Minibinder variants against a ReoY family proteolytic degradation factor

Target, from Bacillaceae (possibly one domain of the protein): MNPLVTNAEKKRFLEWFLQSYELQKREGAWLLTYIMSDDNLLAKVRFVDEIDAAERSIIMSTKCTDGVSFQFRKGDLQTTDVEKAFYDLRHHPDQILQIKLNYKSAQMCPEYAAVKEDGPMKKQKLTSNGMYALLAEMVLDEAVYQFKKQQLRRKINEALDQRDKERFLQLSEQWLKLVSENE

Starting binder: RVLSDEEQAVIQYLKEFIEDFVEYEASADGSTSSDRKAYKRALSSEMAEIFASNPEVAEIFLAAARRRR

Predicted complex (target, then binder):
């Protein structure tokens, strides 16, 4: 079982976020503060880069970005009214809540990286593609290595045919370096 | 073992990516390290999608990689 992001980590991130950025909609900051005050609700919060339509979600944007100021979505319900989101959180504190925060430098933010919890389908897809991407790189690297080795072998044979001792020794040293770096 | 026509076609398609990369590396006399990494990453990404869609072919390549050690 993989460890989940703790409430302490989520609180630390939100405290940093609210000190560092100003939300376009002031009521969003009040809602985040409410979430931080309720450990059961906070335990259900997931900070994500991409929203999974199967779970309820909130999108908030800071003043330094031009994204949507506030949006709550649950099933077919979509609203920009923070109070309606607050009512849903109060009445369904047991359901997962996805939060997507749009702010400047979010992609290069170590504080956010520590708390990011994208959905299992995205994690599974990325893991599978990562494994196959590694295989693909290994296949490409091996092909280039074999090509270089074959070319170098040809050059060595040419030096032997021409009885060029100096070139043979130079190429042989290159061969040993190539093999040692790839085997 | 005997490969199906579909498996053979997928392998041939993958070989085109491999041959393109080898040809690039053989002729890239002024290319920067970042250009080579970007092209390798692009080819690797396309090949990864093919492997994900054809896991039986991916196993063939994985087995071949293990034998070369």
């Amino acid at each position: 079982m993989n460890p989940l992001v703790t409430n302490a980590e989520k609180k630390r991130f939100l405290e940093w976020f609210l000190q560092s950025y100003e939300l376009q909609k002031r009521e969003g900051a009040w809602l985040l503060t409410y979430i931080m005050s309720d450990d059961n609700l906070l335990a259900k919060v997931r900070f994500v880069d991409e929203i999974d339509a199967a779970e309820r979600s909130i999108i908030m944007s800071t003043k330094c970005t031009d994204g949507v100021s506030f949006q709550f979505r649950k099933g077919d319900l979509q609203t920009t009214d923070v109070e309606k989101a607050f009512y849903d959180l109060r009445h369904h504190p047991d359901q997962i809540l996805q939060i997507k925060l749009n702010y400047k430098s979010a992609q290069m933010c170590p504080e956010y990286a520590a708390v990011k919890e994208d959905g299992p389908m995205k994690k599974q897809k990325l893991t599978s593609n990562g494994m196959y991407a590694l295989l693909a790189e290994m296949v490409l690297d091996e092909a280039v290595y074999q090509f270089k080795k074959q070319q170098l072998r040809r050059k060595i044979n040419e030096a032997l045919d021409q009885r060029d001792k100096e070139r043979f020794l130079q190429l042989s040293e290159q061969w040993l370096k190539l093999v040692s770096e790839n085997e | 073992r005997v490969l199906s026509d579909e498996e053979q076609a997928v392998i041939q398609y993958l070989k085109e990516f491999i041959e393109d990369f080898v040809e690039y590396e053989a002729s890239a006399d002024g290319s920067t390290s970042s250009d080579r990494k970007a092209y390798k990453r692009a080819l690797s990404s396309e090949m990864a999608e093919i492997f994900a869609s054809n896991p039986e072919v991916a196993e063939i390549f994985l087995a071949a990689a293990r034998r070369r050690r």

The binder has 69 residues in three helices. It starts on a helical, largely hydrophobic stretch of the target running from Y132 to F147, which also includes the acidic E137, D141 and E142. All structures and effects on binding here come from computation, not experiment. Each variant is compared with the reference, the best design up to that point, and changes always refer to binder residues.

1. K40→R/A42→H/R68→A. K40 packs on target E137 and forms a salt bridge with D141, A42 has no steady contact, and R68 pairs with target E142. This form of the binder is predicted to grip the target less tightly. R40 bridges both acids, H42 reaches target Q107 and A113, and A68 touches E142 without a salt bridge. The pose shifts, and binder V22 and E25 leave target V144, which may outweigh the gains.

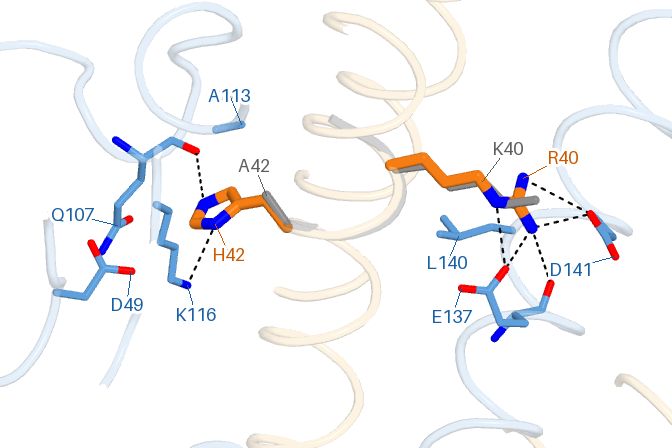
K40→R and A42→H near target Q107, A113, E137 and D141, with old side chains gray, new ones orange and target residues blue. The close-ups each come from a single predicted structure, whose polar contacts are dashed; the text follows the consensus of the predictions, so the two can differ.

2. F17→E. F17, in helix 1, only grazes target L140. Should this change be adopted, the target is expected to be held about equally tightly. E17 makes no steady contact and the pose shifts. The ring apparently contributes little in this design, and the reference stays.

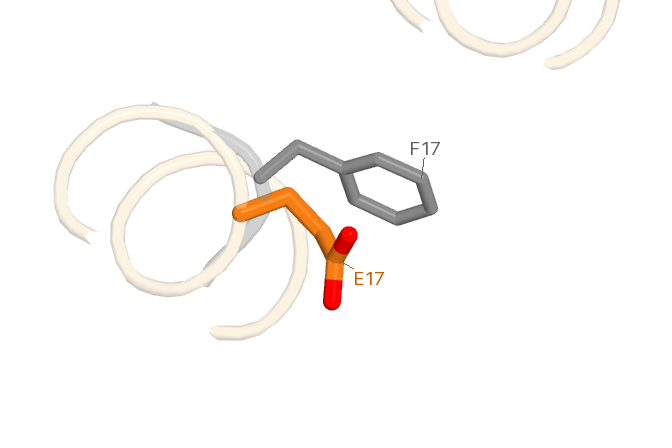
F17→E, with no target residue close enough to draw.

3. F21→V/F51→M/A58→W. F21 rests on target L140 and V144, F51 on Y132, L135 and A136, and A58 on Y132. Predicted summary: a large setback. No reliable complex emerges. Losing two aromatic rings could hollow out the interface, and tryptophan could crowd it, but these effects cannot be separated.

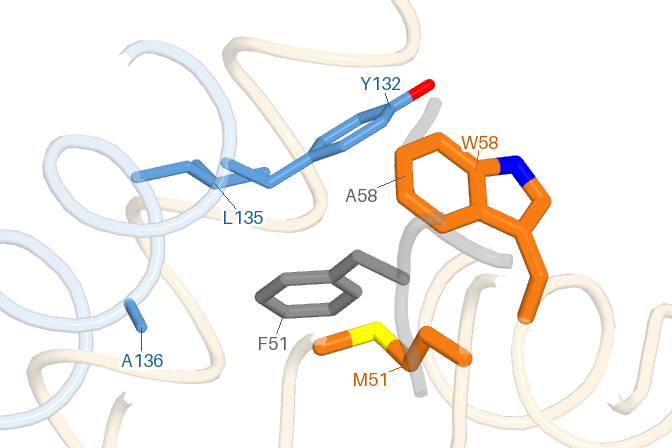
A58→W and F51→M beside target Y132, L135 and A136.

4. V22→L/A42→H/R68→A. V22 lies against target A143, V144 and F147, A42 has no steady partner, and R68 forms a salt bridge with target E142. The variant shows better predicted binding and becomes the reference. L22 keeps the same partners, while A68 hardly reaches E142. H42 hydrogen-bonds to target K116 and the backbone of A106 and Q107, and packs on Q107, Y112 and A113. In the shifted pose, binder E16 and F17 also meet target M108. Engaging this second patch plausibly helps, but variant 1 shares A42→H and R68→A, so that pair does not guarantee a gain.

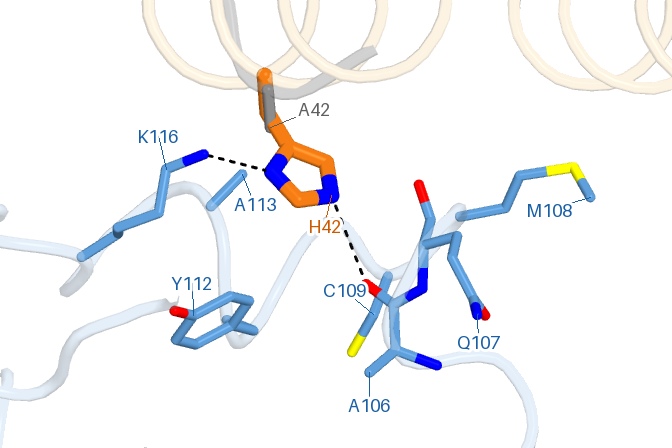
A42→H among target A106, Q107, Y112, A113 and K116.

5. F17→Y. F17 now packs on target Q107 and M108. The tyrosine form is predicted to grip the target less tightly. Y17 only brushes target L140, and binder E16 and Y39 lose their packing on target M108. With the ring now part of the interface, an added hydroxyl may be hard to accommodate.

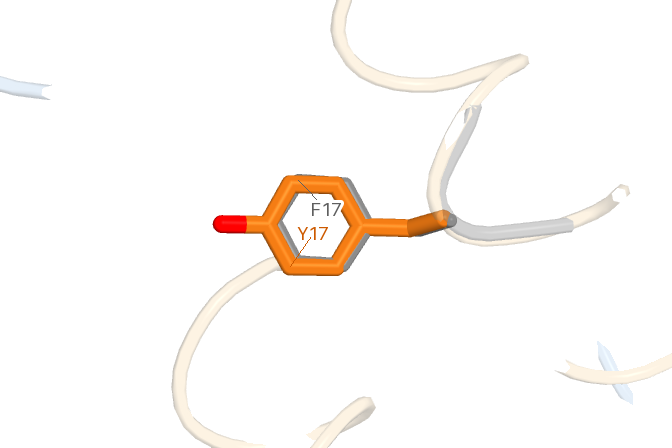
F17→Y, with no target residue within drawing range.

6. F17→Y/A38→K/E46→D. F17 sits on target Q107 and M108, and A38 skims A113 and A114. E46 packs on target Q107, close to the like-charged D49. Should these changes be adopted, the modelled hold on the target will be much weaker. Y17 again just grazes L140, K38 and D46 have no steady partners, and other helix 1 residues leave target M108 and P110. The tyrosine probably accounts for part of the loss, given variant 5.

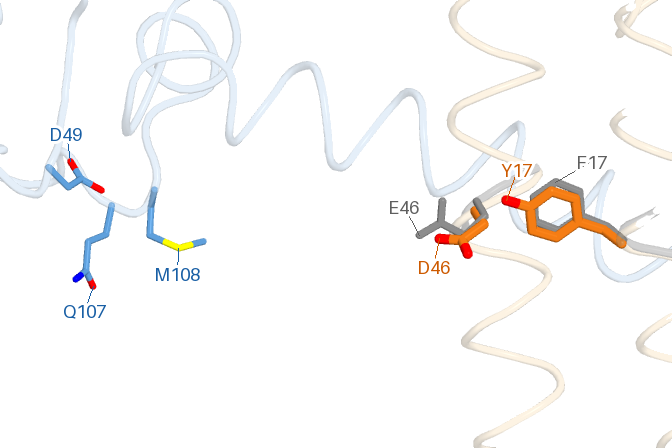
F17→Y and E46→D with target D49, Q107 and M108.

7. A38→K. A38, in helix 2, makes only glancing contact with target A113 and A114. Predicted summary: an improvement, and the new reference. K38 packs on target A114 and hydrogen-bonds to its backbone. Lysine's reach and terminal amine likely supply a contact that alanine cannot. Its presence in variant 6 shows how a useful change can be hidden by its companions.

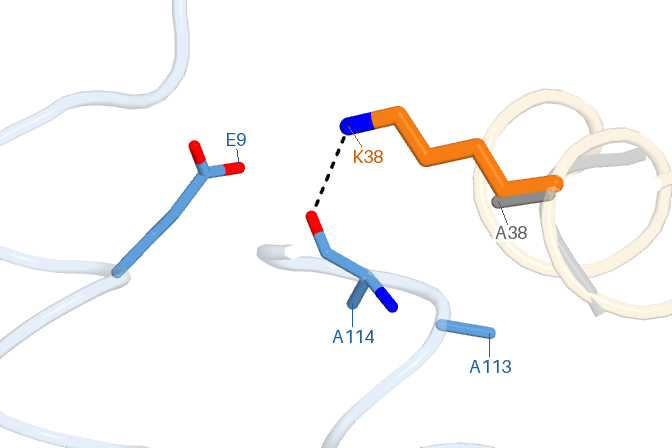
A38→K near target E9, A113 and A114.

8. K40→N/A52→Y/A68→Y. K40 contacts target E137 and D141, A52 touches Y132, and A68 now packs on E142. The variant shows far poorer predicted binding. The model cannot place it with confidence. Asparagine cannot form the salt bridge to D141, and two tyrosines may be too bulky where alanines fitted.

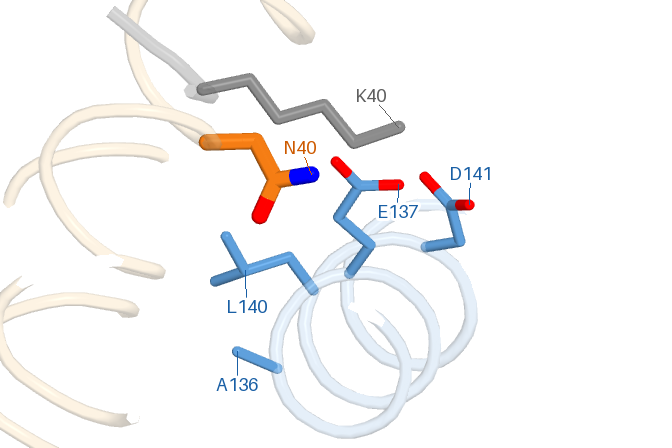
K40→N beside target A136, E137, L140 and D141.

9. S44→F. S44, in helix 2, lightly touches target A133, A136, E137 and L140. The phenylalanine form is predicted to grip the target much less tightly. No dependable binding arrangement is found. The serine faces the target helix, and its light contacts probably do not mean there is room for a ring.

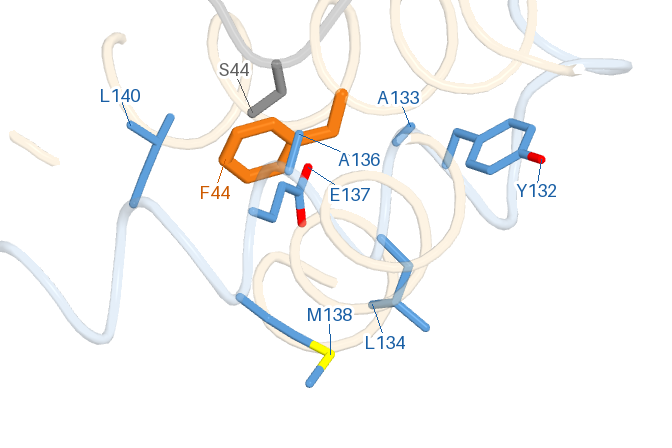
S44→F against target A133, A136, E137 and L140.

10. K40→M. K40 packs on target E137 and pairs with D141. Should methionine be adopted, the target is expected to be held far more weakly. M40 packs on E137 and L140, but the salt bridge is gone, as is the hydrogen bond from binder H42 to target A106. Since the two side chains are similar in size, the positive charge probably matters. Charge may not be the whole story, because variant 1 has arginine here and also falls behind, albeit with other changes.

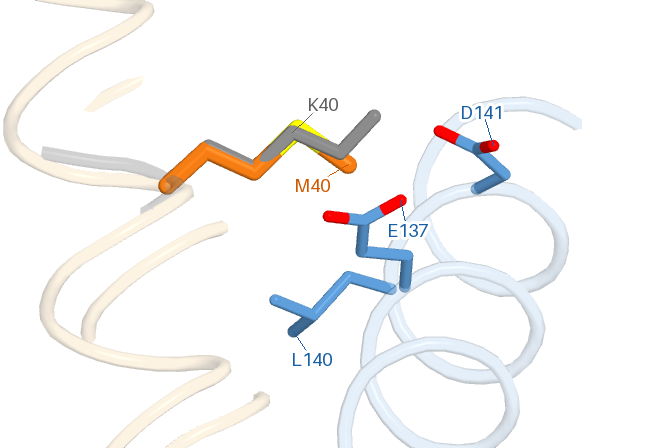
K40→M with target E137, L140 and D141.

11. E16→W/H42→D/L62→K. E16 packs on target M108, H42 hydrogen-bonds to A106, Q107 and K116, and L62 rests on L135. Predicted summary: a large setback. K62 still touches L135, but W16 and D42 have no steady contacts, and binder F17 and D20 leave target M108. Aspartate cannot donate hydrogen bonds as histidine does, which may contribute to the loss of this patch.

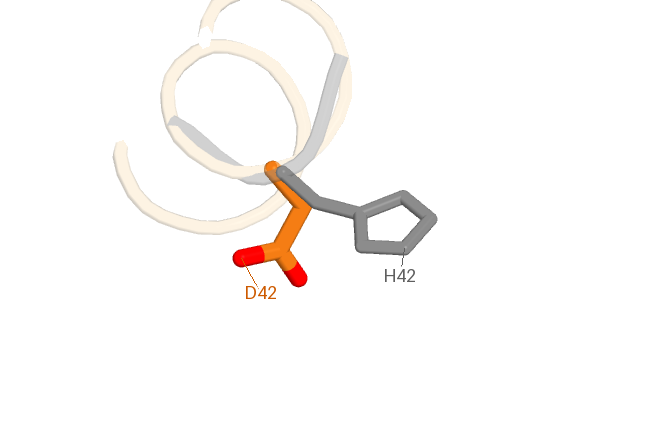
H42→D, with no target residue near enough to show.

12. Y13→W/K38→Q/A58→S. Y13 packs on target M108, K38 on A114 and its backbone, and A58 on Y132. The variant shows much poorer predicted binding. S58 stays on Y132, whereas W13 and Q38 make no steady contact, and binder E16 and F17 come off target M108. The losses cluster on the second patch, suggesting that positions 13 and 38 are more responsible than 58.

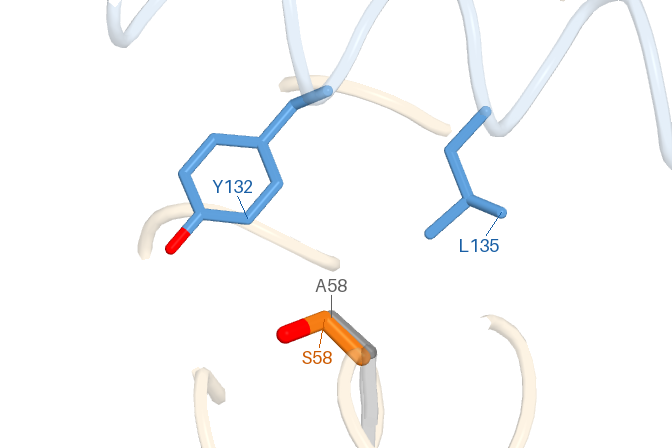
A58→S beside target Y132 and L135.

13. F21→S/F61→I/A68→L. F21 covers target L140 and V144, F61 touches V139, and A68 touches E142. This form is predicted to grip the target far less tightly. Its placement on the target is uncertain. As in variant 3, two aromatic rings are removed together, which probably leaves too little hydrophobic packing.

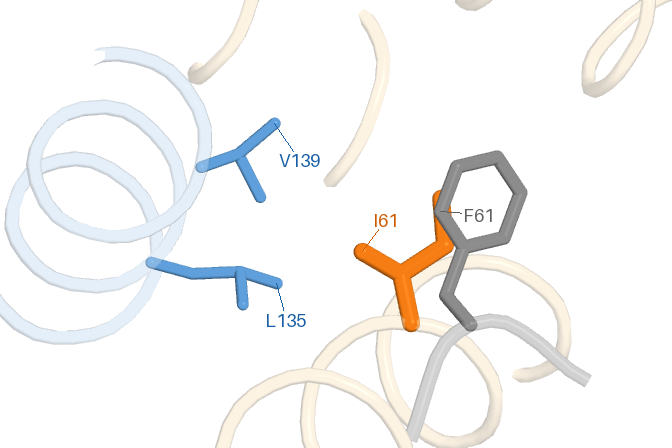
F61→I near target L135 and V139.

14. Y39→F/A48→G/F61→R. Y39 hydrogen-bonds to the backbone of target M108 and packs on M108, C109 and P110. A48 meets target Y132 and A133, and F61 meets V139. Should these changes be adopted, the computed hold will be much weaker. No trustworthy complex results. Each change has a plausible cost: phenylalanine lacks the hydroxyl, glycine tends to destabilize helices, and arginine brings charge to a hydrophobic contact.

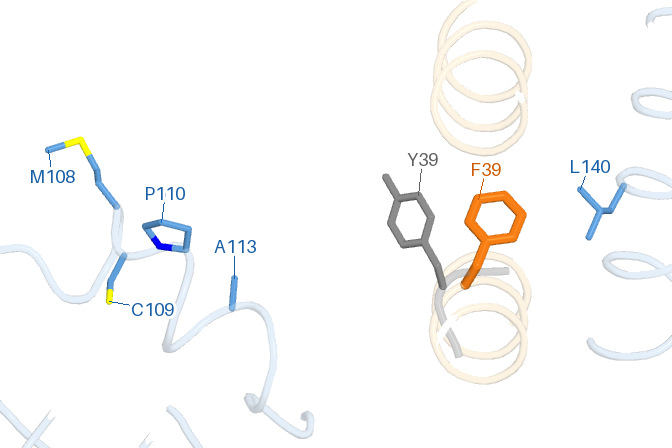
Y39→F with target M108, C109 and P110.

15. E25→R/M47→I/R69→H. E25 packs on target V144 and M47 on A136 and L140, while the terminal R69 has no steady contact. Predicted summary: a large setback. The model settles on no convincing pose, so contacts cannot explain the result. Branched isoleucine may fit less well than flexible methionine, or the charge reversal at 25 may be disruptive.

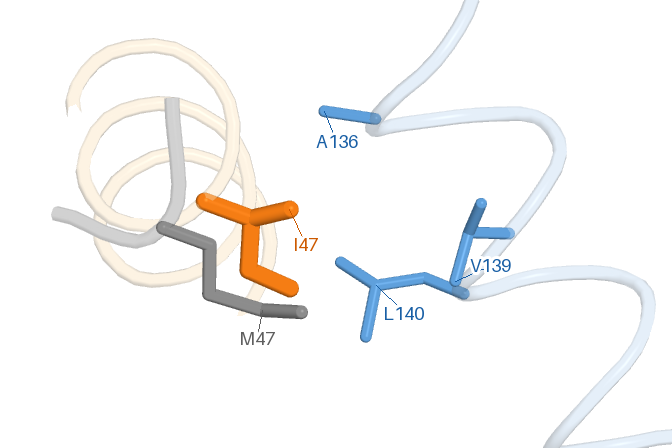
M47→I beside target A136, V139 and L140.

16. F21→A. F21, in helix 1, packs on target L140 and V144. The alanine variant shows far poorer predicted binding. It cannot be placed reliably, just like the variants carrying valine or serine here. This time the change stands alone, which strongly suggests that the large ring is a hydrophobic anchor.

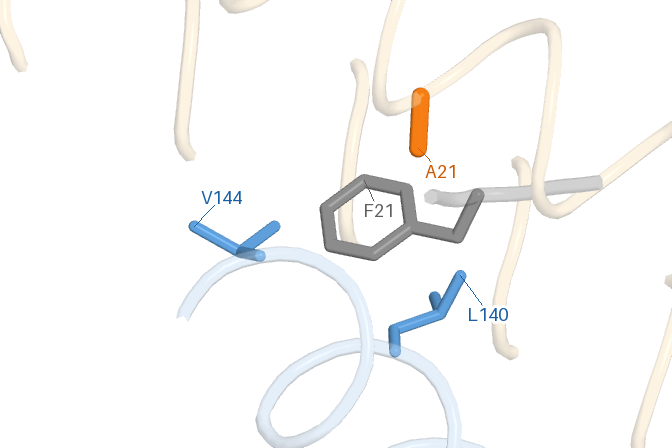
F21→A facing target L140 and V144.

17. K38→L/K40→Y/A52→N. K38 hydrogen-bonds to the backbone of target A114, K40 pairs with D141, and A52 packs on Y132. This form is predicted to grip the target much less tightly. L38 keeps only the packing on A114, Y40 hydrogen-bonds to D141 and the E137 backbone, and N52 touches T127 and Y132. The pose shifts, taking binder E16 and F17 off target M108. The new contacts apparently cannot make up for these losses and the missing salt bridge.

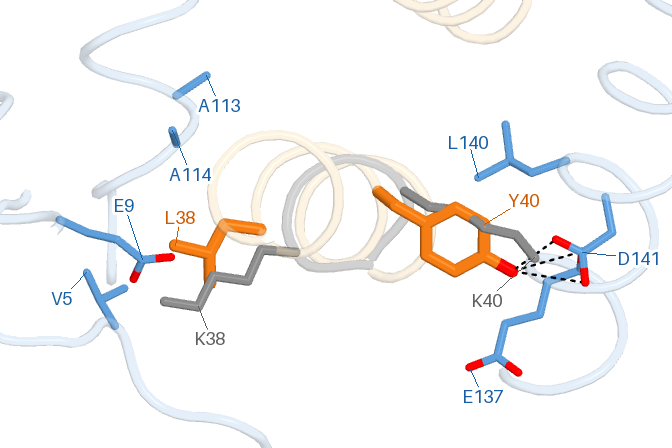
K40→Y and K38→L with target A114, E137, L140 and D141.

18. Y13→F. Y13, in helix 1, packs on target M108. Should this change be adopted, the target is expected to be held far more weakly. F13 contacts target Q107 instead, and binder K40 loses its packing on target E137. No hydrogen bond from the hydroxyl to the target is evident, so the contacts do not fully explain so large a drop.

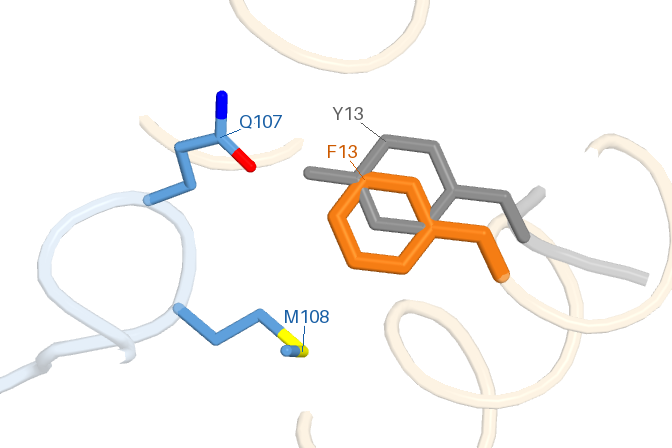
Y13→F near target Q107 and M108.

The best design is variant 7, which carries V22→L/A38→K/A42→H/R68→A. Its modelled interface is confident, and its predicted binding is far better than that of the starting binder.

Final binder: RVLSDEEQAVIQYLKEFIEDFLEYEASADGSTSSDRKKYKRHLSSEMAEIFASNPEVAEIFLAAARRAR

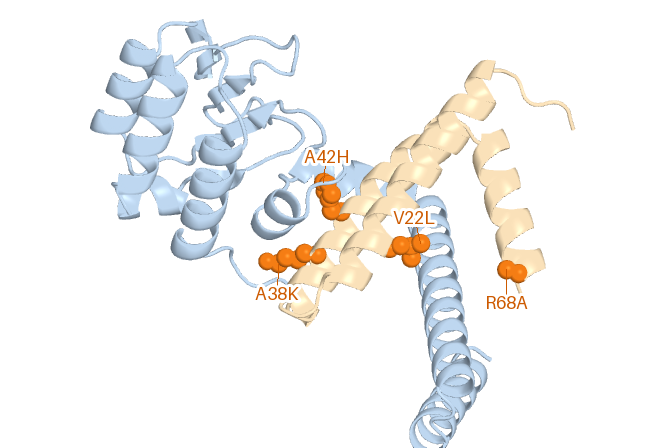
The final complex, with the target pale blue, the binder pale orange and side chains that differ from the start as orange spheres.

The predictions favor a binder that covers two patches of this target. The target helix from Y132 to F147 calls for hydrophobic side chains, with the clearest evidence for binder F21 on target L140 and V144. Binder L22, M47, F51, F61 and L62 complete that surface, although none is tested alone. Beside it, the predictions favor lysine at binder position 40, paired with target D141, and a small residue at 44.

The second patch, target A106 to K116, suits a mix of rings and hydrogen-bond donors. Binder Y13, F17 and Y39 gather around target M108, H42 bonds to the target backbone and K116, and K38 reaches the backbone of target A114. The support for Y39 and H42 comes only from combined changes.

The predictions argue against shrinking F21, putting a bulky ring at 44, neutralizing K40, or swapping tyrosine and phenylalanine at 13 or 17. They also discourage combinations that pull helix 1 away from target M108, even when these add contacts elsewhere.